The target is a DNA primase/polymerase bifunctional N-terminal domain-containing protein from Streptomyces.

Target sequence: MDHHRHCPAGRVRRGVPDNLLEPTGRLSNVLAAWARGGPAEVPAGIGFDVLRMPAGLARPALARMRAYGTRTGPVVFGPSGAEFLVRVHSAGGWREPDAALLPRGELVLLPPPEAGPDRPVGERAWLVRPVHHCAGMASGWGVAWGGELSEPYREAHAARAETAADPAS

Starting minibinder: MLTEERLKKFKRRFDSPESQLALAVARARVNGEPLTEEQQAEVEYSKEFNPGREAMLQELAEAIRSGTLDAALAQ

Structure prediction before any mutation:
């Protein structure tokens, strides 16, 4: 219990992204939901925006982001597909097919930070886990810039479409 | 060494706060300057959780040292 609260000053750990949750006013409710073993409801558009993508494109898009050094943020994989957490107002120009910016106030379900693909909670798992900064960052730190995700997503989407159109290749 | 493809991707994304943060970290490394708190957090995040971004930060610094980045941005 206490070891994930021990965080040397200036360090970053996988953990509760309190800087993203505090603006929602829901941090206590989120922690309580996680303590009860369930996912937590958090509104999109307050502490972070949410881009929802088809499940099959999440990993190819992430691979392209990592190859080009794009800052990735947390990614939840679940029944609705893959949900990328991005900086509020950073995805207003999103026009990519089969993916959508969730409207402000739409509730998303976030699993506890330790819920990976091997141990999902509420059928949800982090493909990229959220992080906690020990100095208590109060900004939108620790998420992606939504506009930077467009090109790697578009390339992954196009590559998948080409494979589907010519499966014998 | 930054590939031409990775440099083009970075250049097209230059105007985001995240791209500016990457450039600021690279410049501070070249100049031997201490990092700001946000810059330090970005380096720690990259080393632990995003190895591709850490590699890009190191390659940006090398491109600055060699003048390759300035040449690419002068377009």

Every structure and binding outcome here was computed rather than measured.

## Trial 1: K9R/N50Q

Binder Lys9, in helix 1, lay against target Tyr68 and formed salt bridges with Glu151 and Glu155, while the binder's loop residue Asn50 hydrogen-bonded to the target's Thr70 backbone. Per the model, binding moved upward after K9R/N50Q. Arg9 kept both salt bridges and added a hydrogen bond to Tyr68, and Gln50 bonded to the backbone and side chain of target Thr72. Longer reach may have helped at either position. This variant became the template, the design on which further mutations were made.

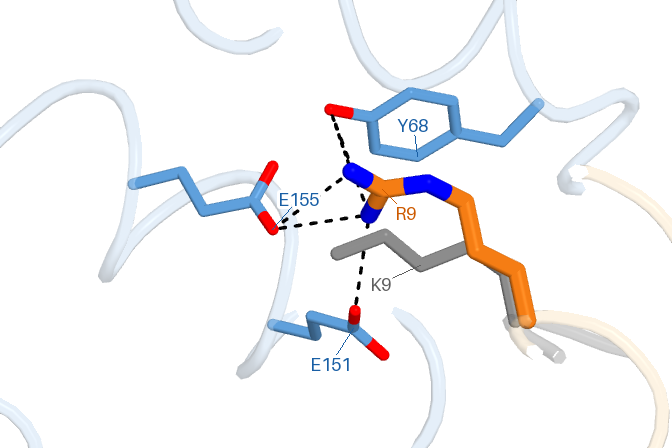
K9R beside Tyr68, Glu151 and Glu155, with the old side chain gray, the new one orange and target residues blue. These views use one predicted model apiece and draw its polar contacts as dashes; a bond that most other predictions lack is treated as absent in the text.

## Trial 2: R9E/E37D/E38D

Binder Arg9 bridged target Glu151 and Glu155. In binder helix 3, Glu37 paired with target Arg11, and Glu38 had no stable partner. Introducing R9E/E37D/E38D gave looser predicted binding. Glu9 put negative charge beside Glu151, the binder's Arg12 lost its bridge to that residue, and Asp37 no longer reached Arg11. Charge repulsion seemed the likeliest cause, and the template stayed.

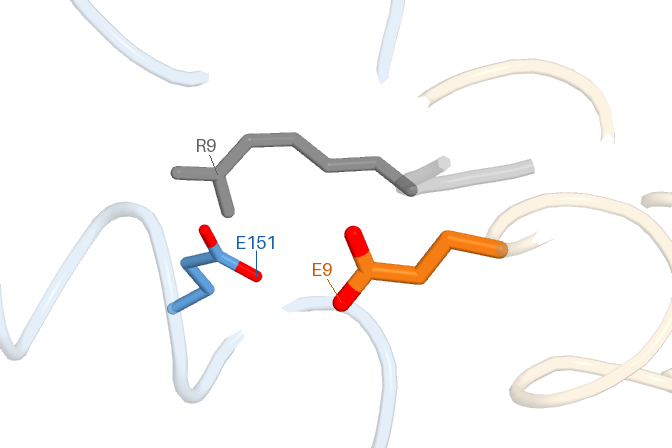
R9E near target Glu151, with the old binder laid onto the new pose.

## Trial 3: R9K/E42R

This trial restored the binder's original Lys9 and reversed the charge of its Glu42, which formed a salt bridge from helix 3 to target Arg71. Predicted binding was greatly diminished, and no reliable pose emerged. Since lysine had served in the starting design, suspicion fell on Arg42, which would face another arginine.

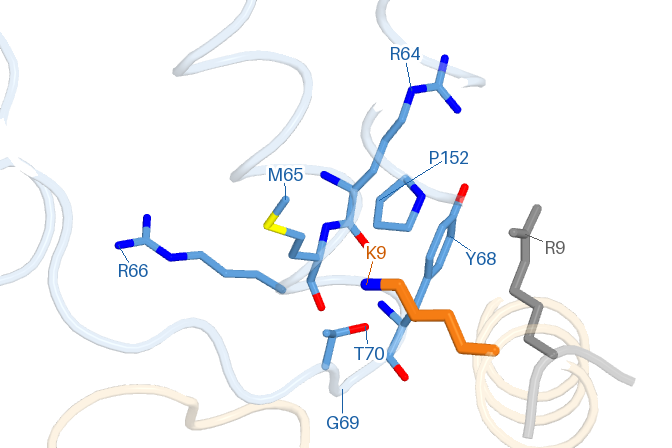
R9K near target Arg66, Tyr68 and Thr70, with the variant laid onto the earlier pose.

## Trial 4: E42F/F49Y/R53F

Besides the binder's Glu42, this changed Phe49, which rested on target Val12, Arg13, Arg14 and Val131, and Arg53 in helix 4, which hydrogen-bonded to the target's Gly69 backbone. Computed affinity stood far below the template's. The binder shifted, with Tyr49 moving toward target Pro74 and Val128 and Phe53 finding no lasting contact. Phe42 packed on target Arg71 and Trp141 but could not form a salt bridge. Helix 1 also lost bonds to target Ala67, Tyr68 and Glu155, which the new packing apparently could not repay.

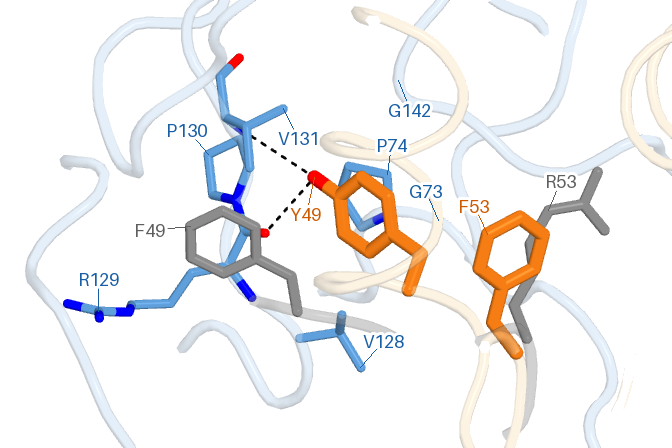
F49Y and R53F with target Pro74, Val128, Arg129 and Val131, the old binder laid onto the new pose.

## Trial 5: F49D

The binder's Phe49 ring, at the end of helix 3, covered target Val12, Arg13, Arg14 and Val131. Modelled binding moved downward after F49D. Asp49 gained a salt bridge to Arg14 but gave up all that packing. Despite the nearby arginines, this patch seemed to prefer a broad nonpolar side chain to a complementary charge.

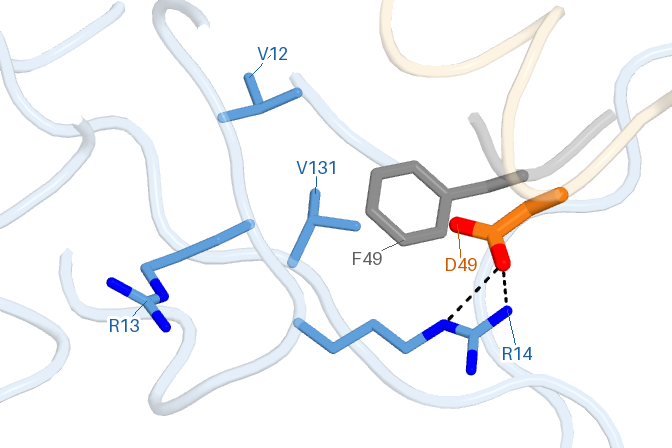
F49D among target Val12, Arg13, Arg14 and Val131.

## Trial 6: R9E/E38D/G52S

Binder Arg9 held target Tyr68, Glu151 and Glu155, Glu38 was free, and Gly52 in helix 4 only brushed target Arg66 and Gly69. With R9E/E38D/G52S, the prediction was much looser binding, with no dependable pose. Trial 2 had shared two of these mutations and lost less, so Ser52 may have compounded the charge reversal, although that variant also carried E37D.

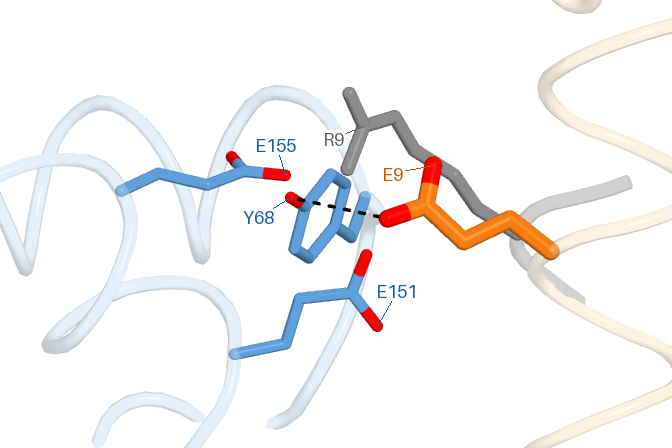
R9E with target Tyr68, Glu151 and Glu155.

## Trial 7: S19H/Q40E/E42F

Ser19 in binder helix 2 hydrogen-bonded to target Glu148, binder Gln40 lay against target Arg11, and binder Glu42 paired with target Arg71. Predicted binding was sharply reduced by the three mutations, and the binder could not be placed with confidence. Losing the serine hydroxyl and the Arg71 salt bridge together was a plausible explanation, but neither effect was isolated.

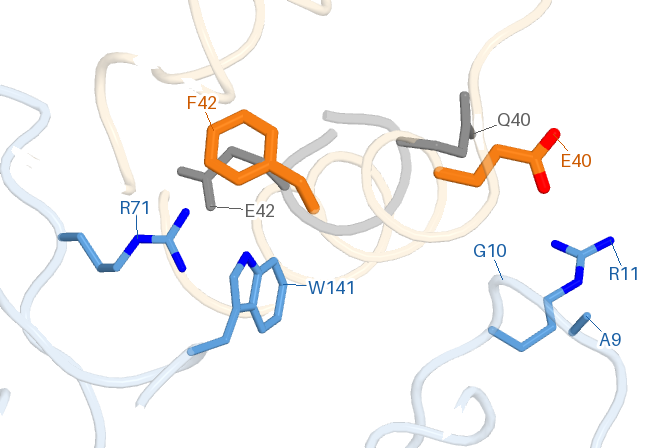
E42F and Q40E with target Arg11, Arg71 and Trp141.

## Trial 8: R53Q/M56R

Both binder residues lay on target Gly69, and Arg53 also bonded to its backbone while sitting close to the like-charged Arg71. Affinity after R53Q/M56R was predicted to stand well below the template's. Gln53 hardly reached Gly69, and Arg56 took over the hydrogen bond. The pose shifted, and helix 1 let go of target Ala67 and Tyr68. Supplying that bond from one turn farther along may have pulled the binder out of position.

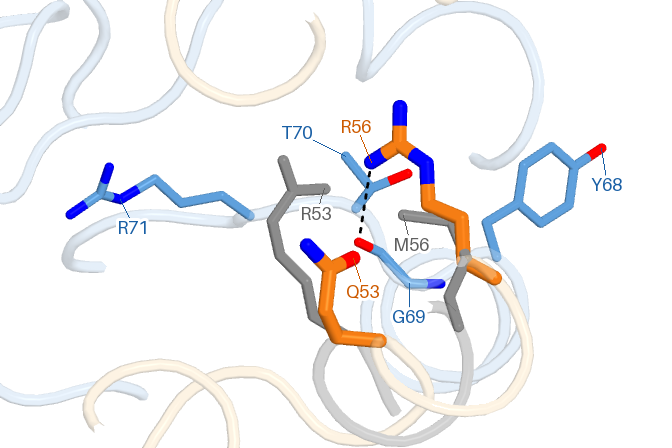
R53Q and M56R along target Tyr68, Gly69, Thr70 and Arg71.

## Trial 9: E42K/F49D

These mutations replaced the binder's Glu42, the partner of target Arg71, and its Phe49, which covered target Val12 and Val131. Per the model, binding fell steeply, leaving no credible pose. F49D alone had cost less, so the extra loss pointed to E42K, probably because a positive charge was unwelcome beside Arg71.

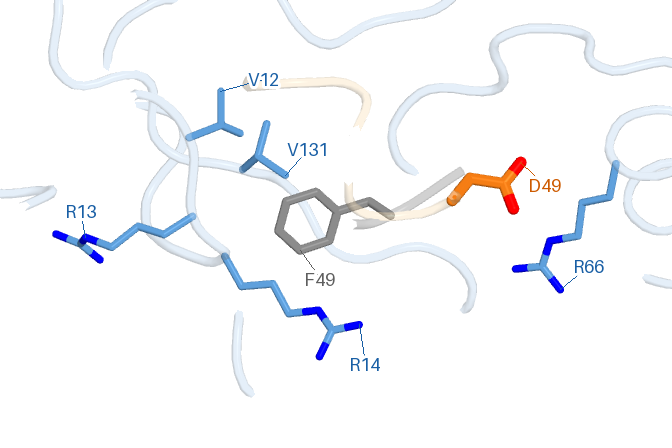
F49D near target Val12, Arg13, Arg14 and Val131, with the variant laid onto the earlier pose.

## Trial 10: E18G/E42Q/Y45K

Glu18 in binder helix 2 touched target Arg71 and Trp145 and formed a salt bridge with Arg87. Binder Glu42 and Tyr45 also met Arg71, with the tyrosine extending over target Val131 and Trp141. Introducing E18G/E42Q/Y45K gave far looser computed binding and no trustworthy pose. Removing two acids and a ring from around Arg71, while adding a lysine, presumably spoiled both charge and shape complementarity.

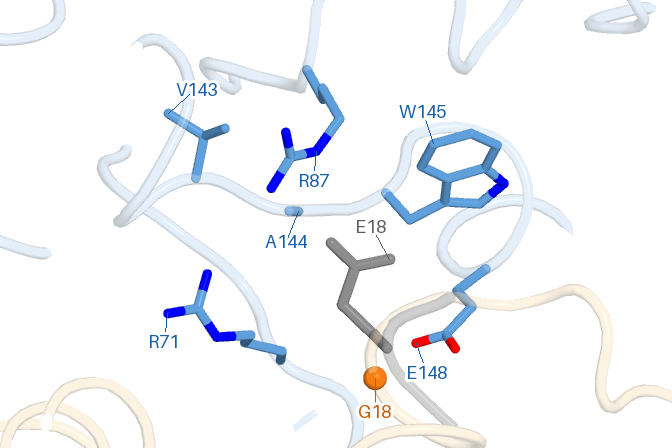
E18G near target Arg71, Arg87 and Trp145, with the variant laid onto the earlier pose.

## Trial 11: E37P

Here the subject was binder Glu37, which packed against target Arg11 and formed a salt bridge with it. Predicted binding was essentially unaffected by E37P. Pro37 made no persistent contact, and binder Glu44 lost its bond to the Arg11 backbone, while binder Ala41 picked up target His133. The Arg11 contacts therefore looked dispensable, and the template was kept.

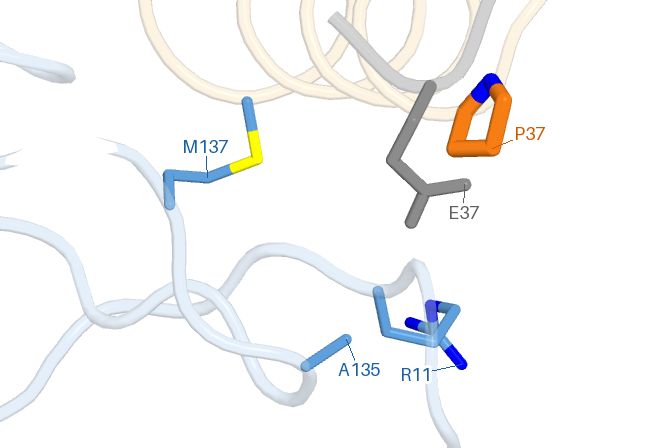
E37P with target Arg11, Ala135 and Met137.

## Trial 12: E18D

Binder Glu18 reached target Arg87 and packed on Arg71 and Trp145, close to the like-charged Glu148. Modelled affinity after E18D stood far above the template's. Asp18 gave up the Arg87 salt bridge but kept the packing and hydrogen-bonded to the Trp145 backbone. The shorter, less flexible side chain may have seated helix 2 more precisely, though the contacts did not fully explain so large a gain, since a few were lost elsewhere. This became the new template.

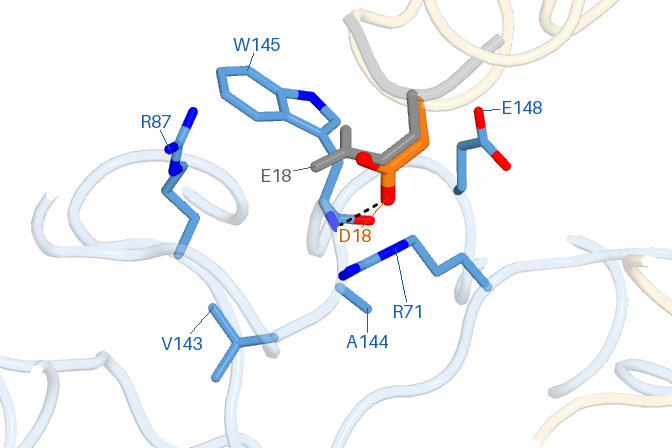
E18D among target Arg71, Arg87, Trp145 and Glu148.

## Trial 13: R6P/Q50V/R53K

Binder Arg6 and Arg53 hydrogen-bonded to the backbone of target Ala67 and Gly69, respectively, and binder Gln50 bonded to target Thr72. According to the model, binding moved sharply downward. Lys53 preserved the Gly69 bond, but Val50 merely packed on Gly69, and Pro6 had no regular partner. Binder Asp18 also lost its hold on target Arg71 and Trp145. The missing hydrogen bonds, perhaps together with proline strain in helix 1, could account for the loss.

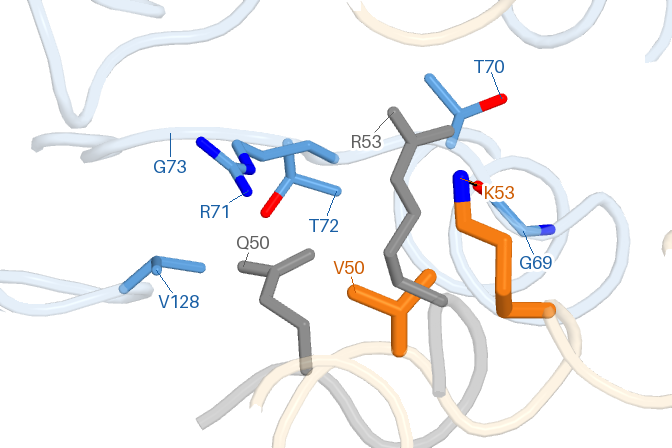
Q50V and R53K beside target Gly69, Thr70, Arg71 and Thr72.

## Trial 14: R9L/R12Q/E44D

Binder Arg9 and Arg12 both formed salt bridges with target Glu151, Arg9 also reached Glu155, and binder Glu44 bonded to the target's Arg11 backbone. With R9L/R12Q/E44D, much looser binding was predicted. Leu9 still packed on target Tyr68 and Glu151, but all three salt bridges were gone, and Gln12 and Asp44 only grazed the target. Because the Glu44 bond had been lost harmlessly in trial 11, the missing positive charges were the likelier cause.

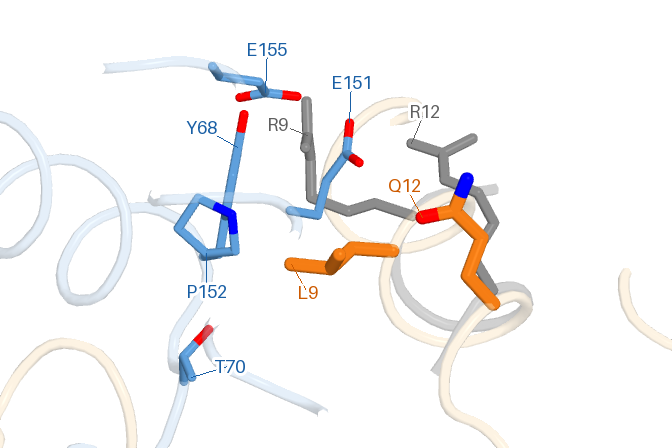
R9L and R12Q with target Tyr68, Glu151 and Glu155.

## Trial 15: S16Q/V25I/Y45H

The binder's loop residue Ser16 hydrogen-bonded to target Glu148, its Val25 made no regular target contact, and its Tyr45 lay on target Arg71, Val131 and Trp141. Predicted binding was enhanced by S16Q/V25I/Y45H. Gln16 spread across target Trp145, Gly147 and Glu148 and bonded to the Glu148 backbone. His45 kept the tyrosine's packing partners, and Ile25 stayed off the interface. Gln16's wider contact was the most visible gain, although the three were not tested separately. All were carried forward.

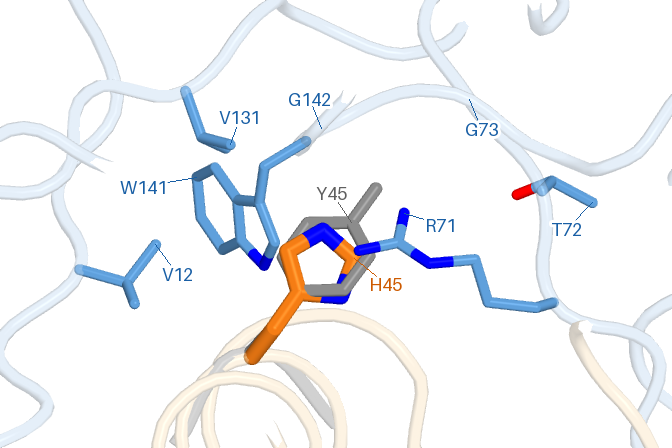
Y45H with target Arg71, Val131 and Trp141.

## What the target wants from a binder

The best design carried K9R/S16Q/E18D/V25I/Y45H/N50Q. Its interface was modelled with confidence, and its predicted binding was far better than the starting design's.

Final sequence: MLTEERLKRFKRRFDQPDSQLALAIARARVNGEPLTEEQQAEVEHSKEFQPGREAMLQELAEAIRSGTLDAALAQ

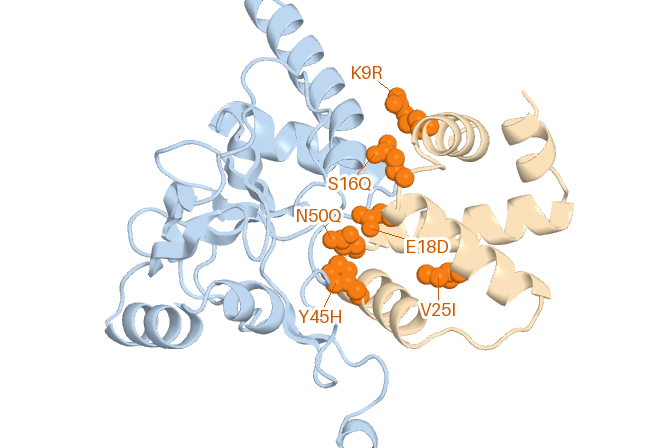
The final complex, with the target pale blue, the binder pale orange and side chains that differ from the start as orange spheres.

The predictions favored positive side chains at binder positions 9 and 12, facing target Glu151 and Glu155, and an acid at 42, facing target Arg71. Aspartate at binder position 18, against target Trp145, was the clearest single improvement, with Gln16 and Ser19 engaging target Glu148 alongside it. The best designs also kept rings at binder positions 45 and 49: histidine or tyrosine over target Trp141, and phenylalanine over Val12 and Val131. Binder Arg6, Arg53 and Gln50 supplied hydrogen bonds along the target's Ala67 to Thr72 stretch, though their individual worth was not isolated.

The predictions argued against acidic or uncharged replacements facing Glu151, a positive charge at binder position 42, and trading Phe49's packing for a salt bridge. Both variants that shifted the pose and released Tyr68 also fared poorly. Not every salt bridge needed preserving, however: the one to target Arg11 was lost at no apparent cost, and the one to Arg87 was given up in the largest predicted gain.